Biochemist: How does the starting design sit on its target, chromate reductase?

The target sequence is: MKLLAISGSARQESTNTALLMAMRGLAPVGVDVSVFHRLDTLPVFSPDLEGEQTPVAVVDFLSRIAGADGIIISSPEYVRAIPGGLKNAIDWMVSRYEIIGKPIALAHASHRGDDMLASLRVVLGTVSDGFLPQVFLRLPLVGKSVEDIALLMREPGYTSQITDFLSEVAAAIEAR

The starting design, a 63-residue minibinder, is: GEEERKRKLKKAKMSLAYYQAKLEEVLAETERLGYKTPASIIVENHMKHIIEIAKELVKKFSQ

Structural biologist: Every structure and binding change here is a computed prediction, not a measurement. The binder lays two helices against the enzyme. On helix 1, K11, M14, Y18, Y19 and K22 meet the target's Y97, E98, I100, V127 and D129. Helix 2 runs from I42, beside target V122, past target D91 and V94, to K60 and F61 near target E50.

Biochemist: What does Y19→W do?

Structural biologist: It is predicted to destabilize the complex greatly. Y19, on helix 1, rests against target I100 and V127 and hydrogen-bonds to the V127 backbone. The tryptophan design has no reliable pose, but its larger ring, lacking a hydroxyl, probably cannot reproduce that arrangement. The start remains the running best.

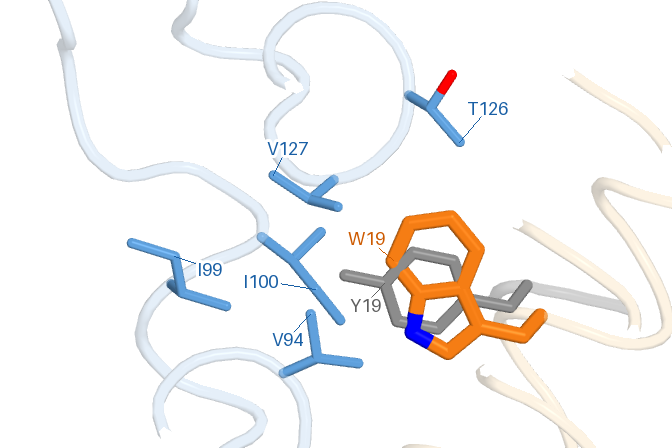
Binder Y19→W among target V94, I100 and V127, with the old side chain gray, the new one orange and target residues blue. Dashes in these pictures mark polar contacts in a single prediction; the description keeps to bonds found in a majority of the models.

Biochemist: And V43→M/I50→T/K60→R?

Structural biologist: Together they are predicted to destabilize it strongly, so none is kept. Along helix 2, V43 grazes target V122 and T126, I50 leans on target V94, and K60 hydrogen-bonds to the target backbone at P47, D48 and E50. The new contacts are uncertain. A small, polar threonine may cover a valine poorly, but no single mutation can be blamed.

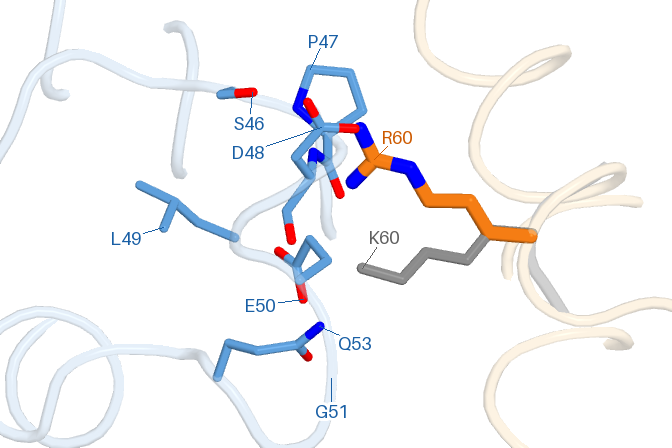
Binder K60→R, overlaid on the earlier pose, near target P47, D48 and E50.

Biochemist: How about K11→Y/S15→M/K60→N?

Structural biologist: The prediction is a large destabilization. Binder K11 lies against target Y97 and forms a salt bridge with E98, while binder S15 only brushes target V94, Y97 and I100. This design cannot be placed with confidence. Losing the charge at 11, crowding at 15 or shortening the hydrogen-bond donor at 60 could each contribute.

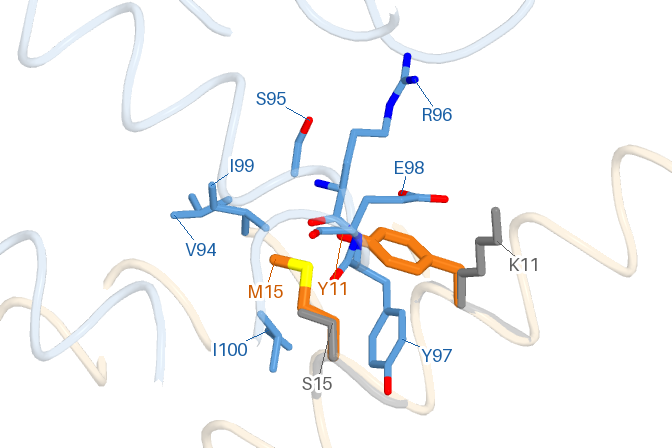
Binder K11→Y/S15→M, overlaid on the earlier pose, beside target V94, Y97, E98 and I100.

Biochemist: What happens with Y18→K?

Structural biologist: That mutation is predicted to destabilize the complex. On helix 1, Y18 covers target I100 and D129 and donates a hydrogen bond to the aspartate. No dependable pose emerges for lysine. Its charge might suit D129, but a flexible chain is probably a poor substitute for a ring over I100.

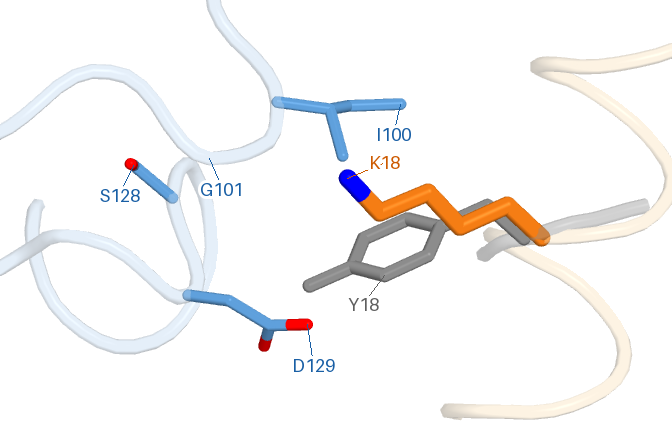
Binder Y18→K, superimposed on the earlier pose, with target I100 and D129.

Biochemist: And I53→L?

Structural biologist: Leucine is predicted to destabilize the complex too. I53, on helix 2, fits against target F45 and S95. Where leucine would sit is unclear. The two are equally large and similarly hydrophobic but branch at different carbons, which suggests that this spot is sensitive to shape.

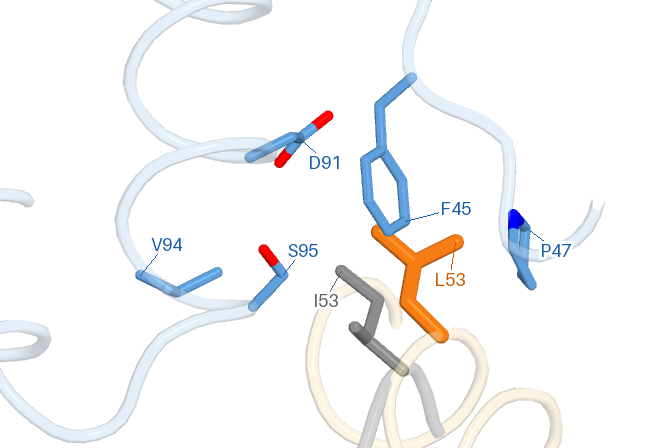
Binder I53→L near target F45, D91, V94 and S95.

Biochemist: What about L57→Q?

Structural biologist: It is predicted to destabilize the complex severely. Further along helix 2, L57 nestles among target P47, E50 and S95. The variant has no trustworthy pose, but burying glutamine's amide would probably cost hydrogen bonds to water that a surface such as proline's ring cannot replace.

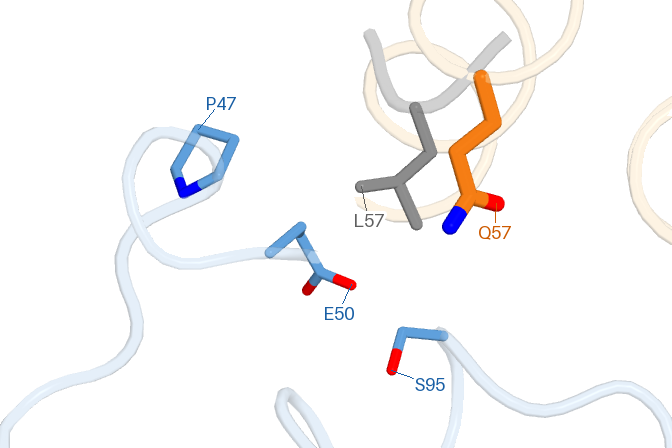
Binder L57→Q with target P47, E50 and S95.

Biochemist: How does Y18→T fare?

Structural biologist: A large destabilization is predicted, beyond that for lysine. The new contacts are unresolved. Threonine has a hydroxyl, but is probably too short to reach target D129 or cover I100 as tyrosine does, and its branching near the backbone is generally unfavorable in a helix.

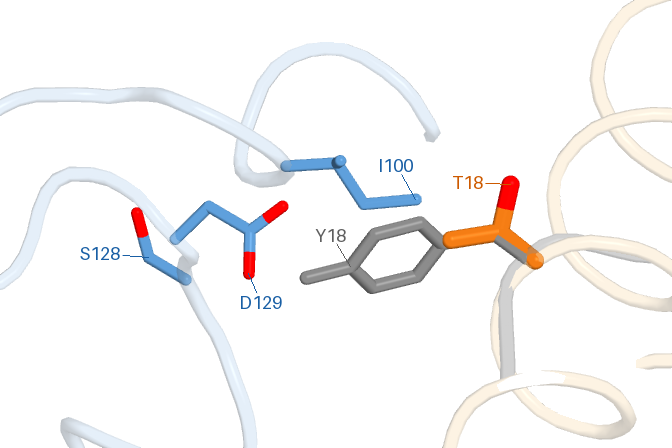
Binder Y18→T, overlaid on the earlier pose, near target I100, S128 and D129.

Biochemist: And Y18→F?

Structural biologist: This is also predicted to destabilize the complex greatly. Phenylalanine keeps the ring and drops only the hydroxyl that bonds to target D129. Without a reliable pose this is inference, but in the starting design a polar group able to reach D129 seems valuable, which could be why lysine costs less.

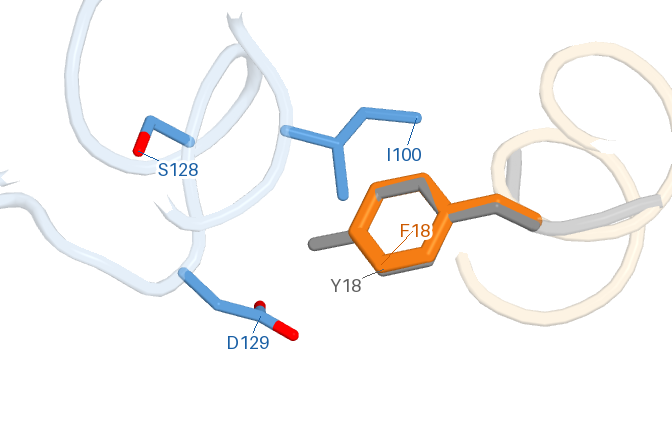
Binder Y18→F, superimposed on the earlier pose, beside target I100, S128 and D129.

Biochemist: What does E56→D change?

Structural biologist: Predicted stability is essentially unchanged, so the start is still the running best. At this helix 2 position, both glutamate and the shorter aspartate touch target P47. Neither forms a salt bridge with the target, so the acid's reach seems to matter little.

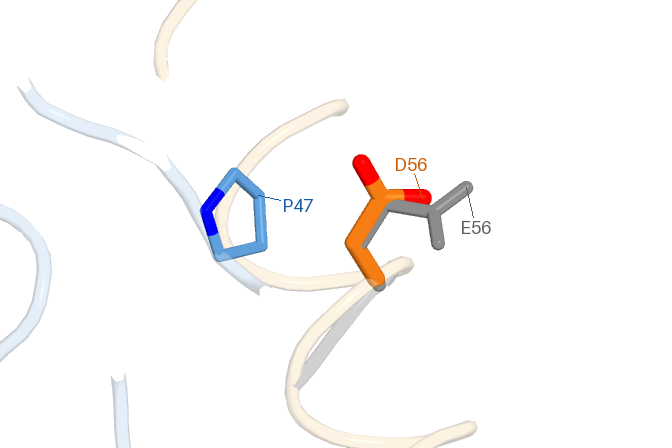
Binder E56→D next to target P47.

Biochemist: How about I42→F?

Structural biologist: It is predicted to stabilize the complex, and this design becomes the running best. Binder I42 touches only target V122, whereas phenylalanine spans S119, V122 and V123, plausibly burying more of that largely nonpolar patch. Elsewhere, binder Y18 gains a hydrogen bond to the target's D129 backbone, binder Y19 reaches target V94, and binder V43 settles against target V122.

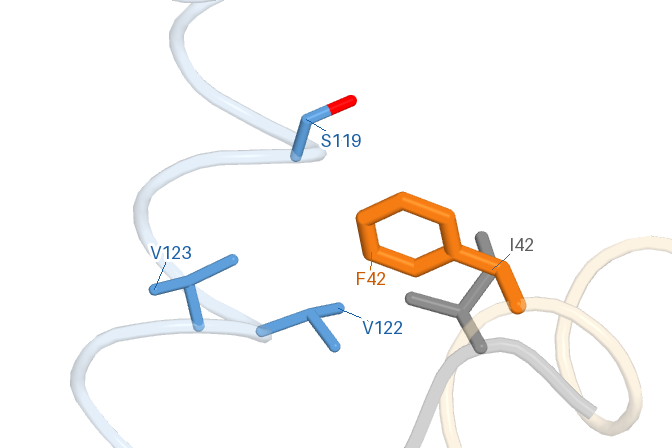
Binder I42→F with target S119, V122 and V123.

Biochemist: And H46→Y/H49→K/L57→H?

Structural biologist: Relative to the running best, these are predicted to destabilize the complex sharply. On helix 2, H46 contacts target V123 and hydrogen-bonds to T126, H49 hydrogen-bonds to target D91, and L57 sits against target P47, E50 and S95. The replacements cannot be placed reliably. They may disturb hydrogen-bond geometry or nonpolar packing, but their effects cannot be separated.

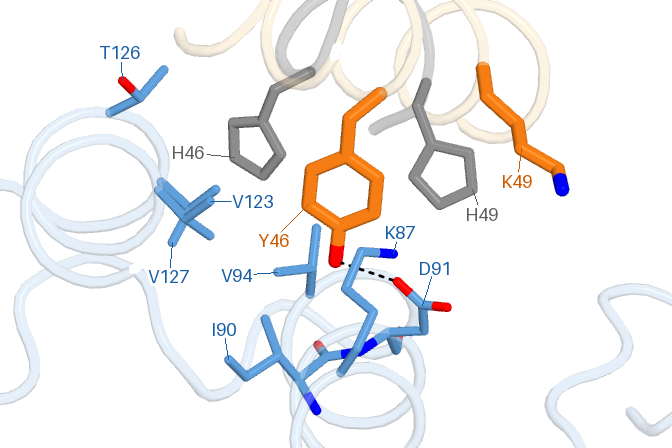
Binder H46→Y/H49→K near target K87, D91, V123 and T126.

Biochemist: What happens with K8→R?

Structural biologist: Arginine is predicted to stabilize the complex, and joins F42 in the running best. On helix 1, K8 sits near target R96, another positive charge. R8 has the same neighbor, but lies against it and forms a salt bridge with target E50, probably helped by its longer reach and flat guanidinium group. Binder K60 also gains packing against target E50, while binder I53 loses its contact with target S95.

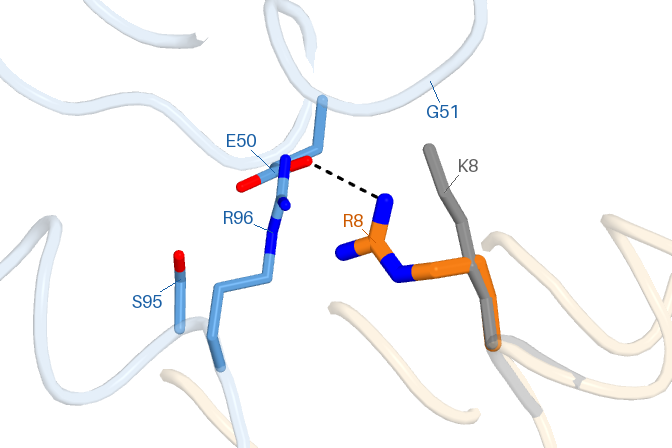
Binder K8→R beside target E50 and R96.

Biochemist: What about M47→Y?

Structural biologist: It is predicted to destabilize the complex greatly, and the running best stands. M47, on helix 2, rests on target T126. Tyrosine is bulkier and less adaptable than methionine, but there is no dependable pose, and the contacts do not explain the loss.

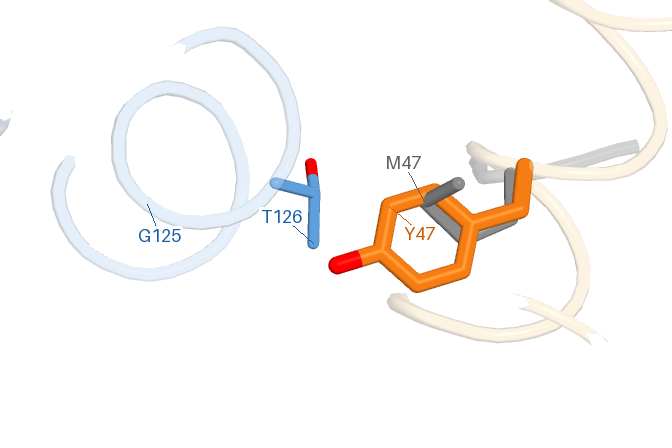
Binder M47→Y, overlaid on the earlier pose, with target G125 and T126.

Biochemist: And R8→K/Y19→H/F42→Y?

Structural biologist: Strong destabilization is predicted, so all three are dropped. The design gives up the arginine that pairs with target E50, shortens the residue that bonds to the target's V127 backbone, and adds a hydroxyl to the ring facing target V122 and V123. Any of these could hurt, and the new contacts are unknown.

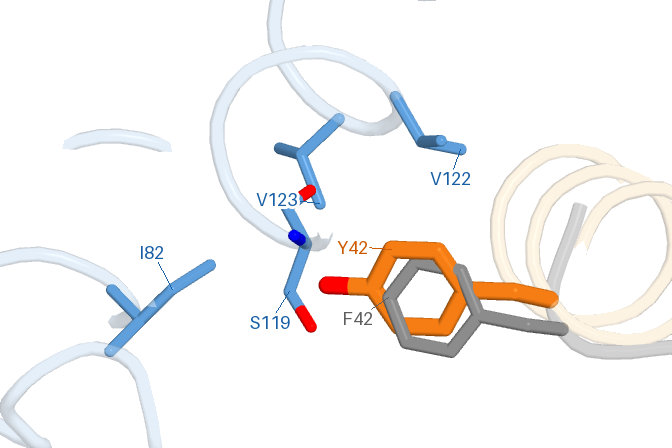
Binder F42→Y, superimposed on the earlier pose, near target S119, V122 and V123.

Biochemist: How does E56→G fare?

Structural biologist: This mutation is predicted to stabilize the complex, and is carried forward with R8 and F42. Glycine keeps only a trace of glutamate's contact with target P47, and binder K60 loses both its hydrogen bond to that proline's backbone and its packing against target E50. The contacts do not explain the gain. Removing a negative charge near target D48 and E50 might help, which would fit aspartate making no difference.

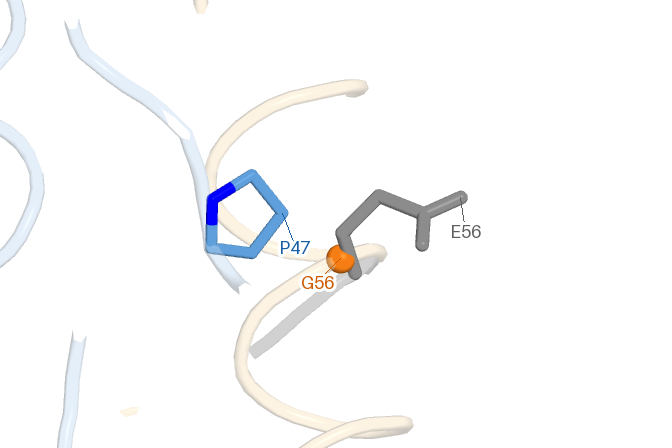
Binder E56→G beside target P47.

Biochemist: What does M14→L do?

Structural biologist: It is predicted to leave the complex about as stable as before, so methionine stays. Either side chain lies against target Y97 from helix 1, and either seems to give that ring an adequate hydrophobic partner.

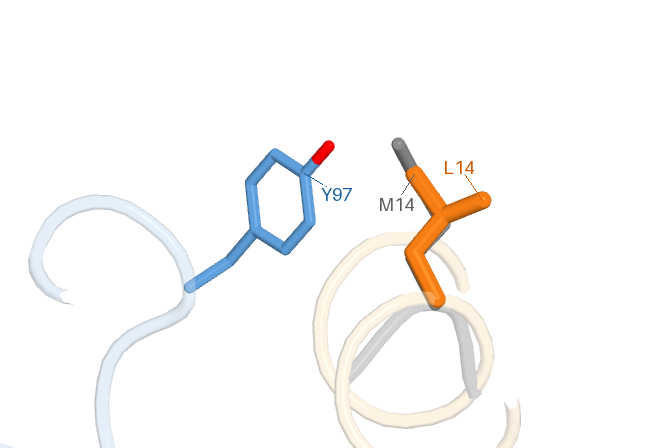
Binder M14→L next to target Y97.

Biochemist: And Y18→H/M47→Y/A54→Q?

Structural biologist: The combination is predicted to stabilize the complex and becomes the running best. Binder H18 keeps tyrosine's contact with target I100 but loses D129. Binder Y47 rests on target T126, as methionine does. On helix 2, Q54 hydrogen-bonds to the target's V94 backbone, where alanine has no lasting contact.

Elsewhere, binder H46 gains a hydrogen bond to target K87, and binder I50 reaches target T126 and V127. Binder Y19, F42 and V43 lose contact with target V94, V123 and V122, respectively. The Q54 bond may contribute, but no design isolates it. Since M47→Y alone is predicted to be strongly destabilizing, its effect appears to depend on the surrounding sequence.

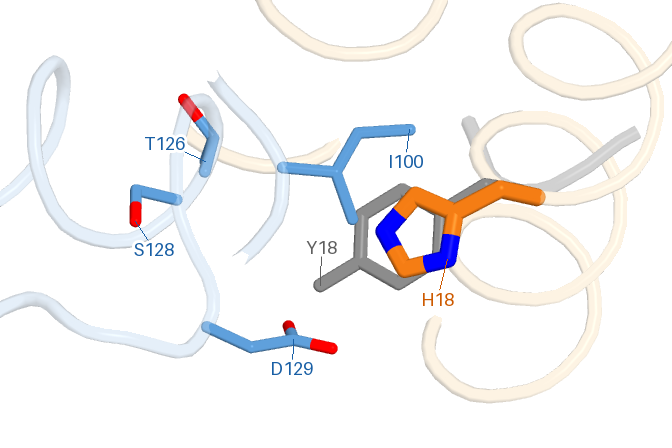
Binder Y18→H with target I100, T126, S128 and D129.

Biochemist: Which design is best overall?

Structural biologist: The one carrying K8→R/Y18→H/I42→F/M47→Y/A54→Q/E56→G. Together these are predicted to stabilize the complex greatly relative to the start, and the interface is modelled with confidence.

Its sequence is: GEEERKRRLKKAKMSLAHYQAKLEEVLAETERLGYKTPASIFVENHYKHIIEIQKGLVKKFSQ

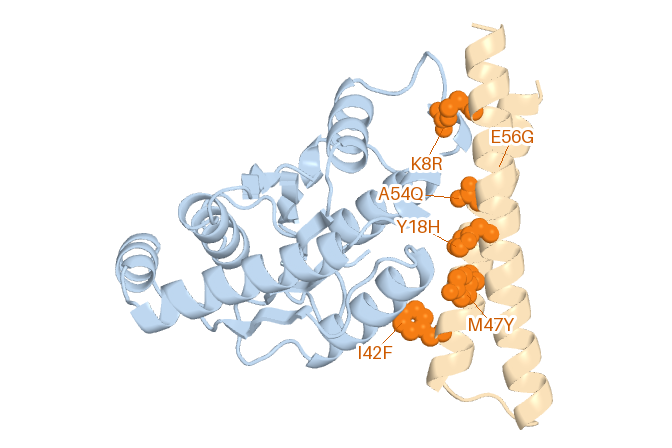
The whole final complex, with the target pale blue, the binder pale orange and side chains that differ from the start as orange spheres.

Biochemist: So what does this target want from a binder?

Structural biologist: On helix 1, the predictions favor arginine at 8 to pair with target E50, and tyrosine at 19 to cover target I100 and bond to the V127 backbone. Methionine or leucine serves at 14 against target Y97. The best design also keeps binder K11 beside that ring and binder K22 paired with target D129, though neither is varied alone.

On helix 2, they favor hydrophobic side chains of particular shapes: phenylalanine at 42 over target V122, isoleucine at 53 against target F45, and leucine at 57 beside target P47. Glycine is preferred to an acid at 56. Binder I50 adds packing, and binder H46, H49 and K60 supply hydrogen bonds, though these four are varied only in combinations. Binder H18, Y47 and Q54 are supported only as a set.

The predictions argue against tryptophan at 19, leucine at 53 and glutamine at 57. They also disfavor replacing binder Y18 with lysine, threonine or phenylalanine, and introducing Y47 on its own.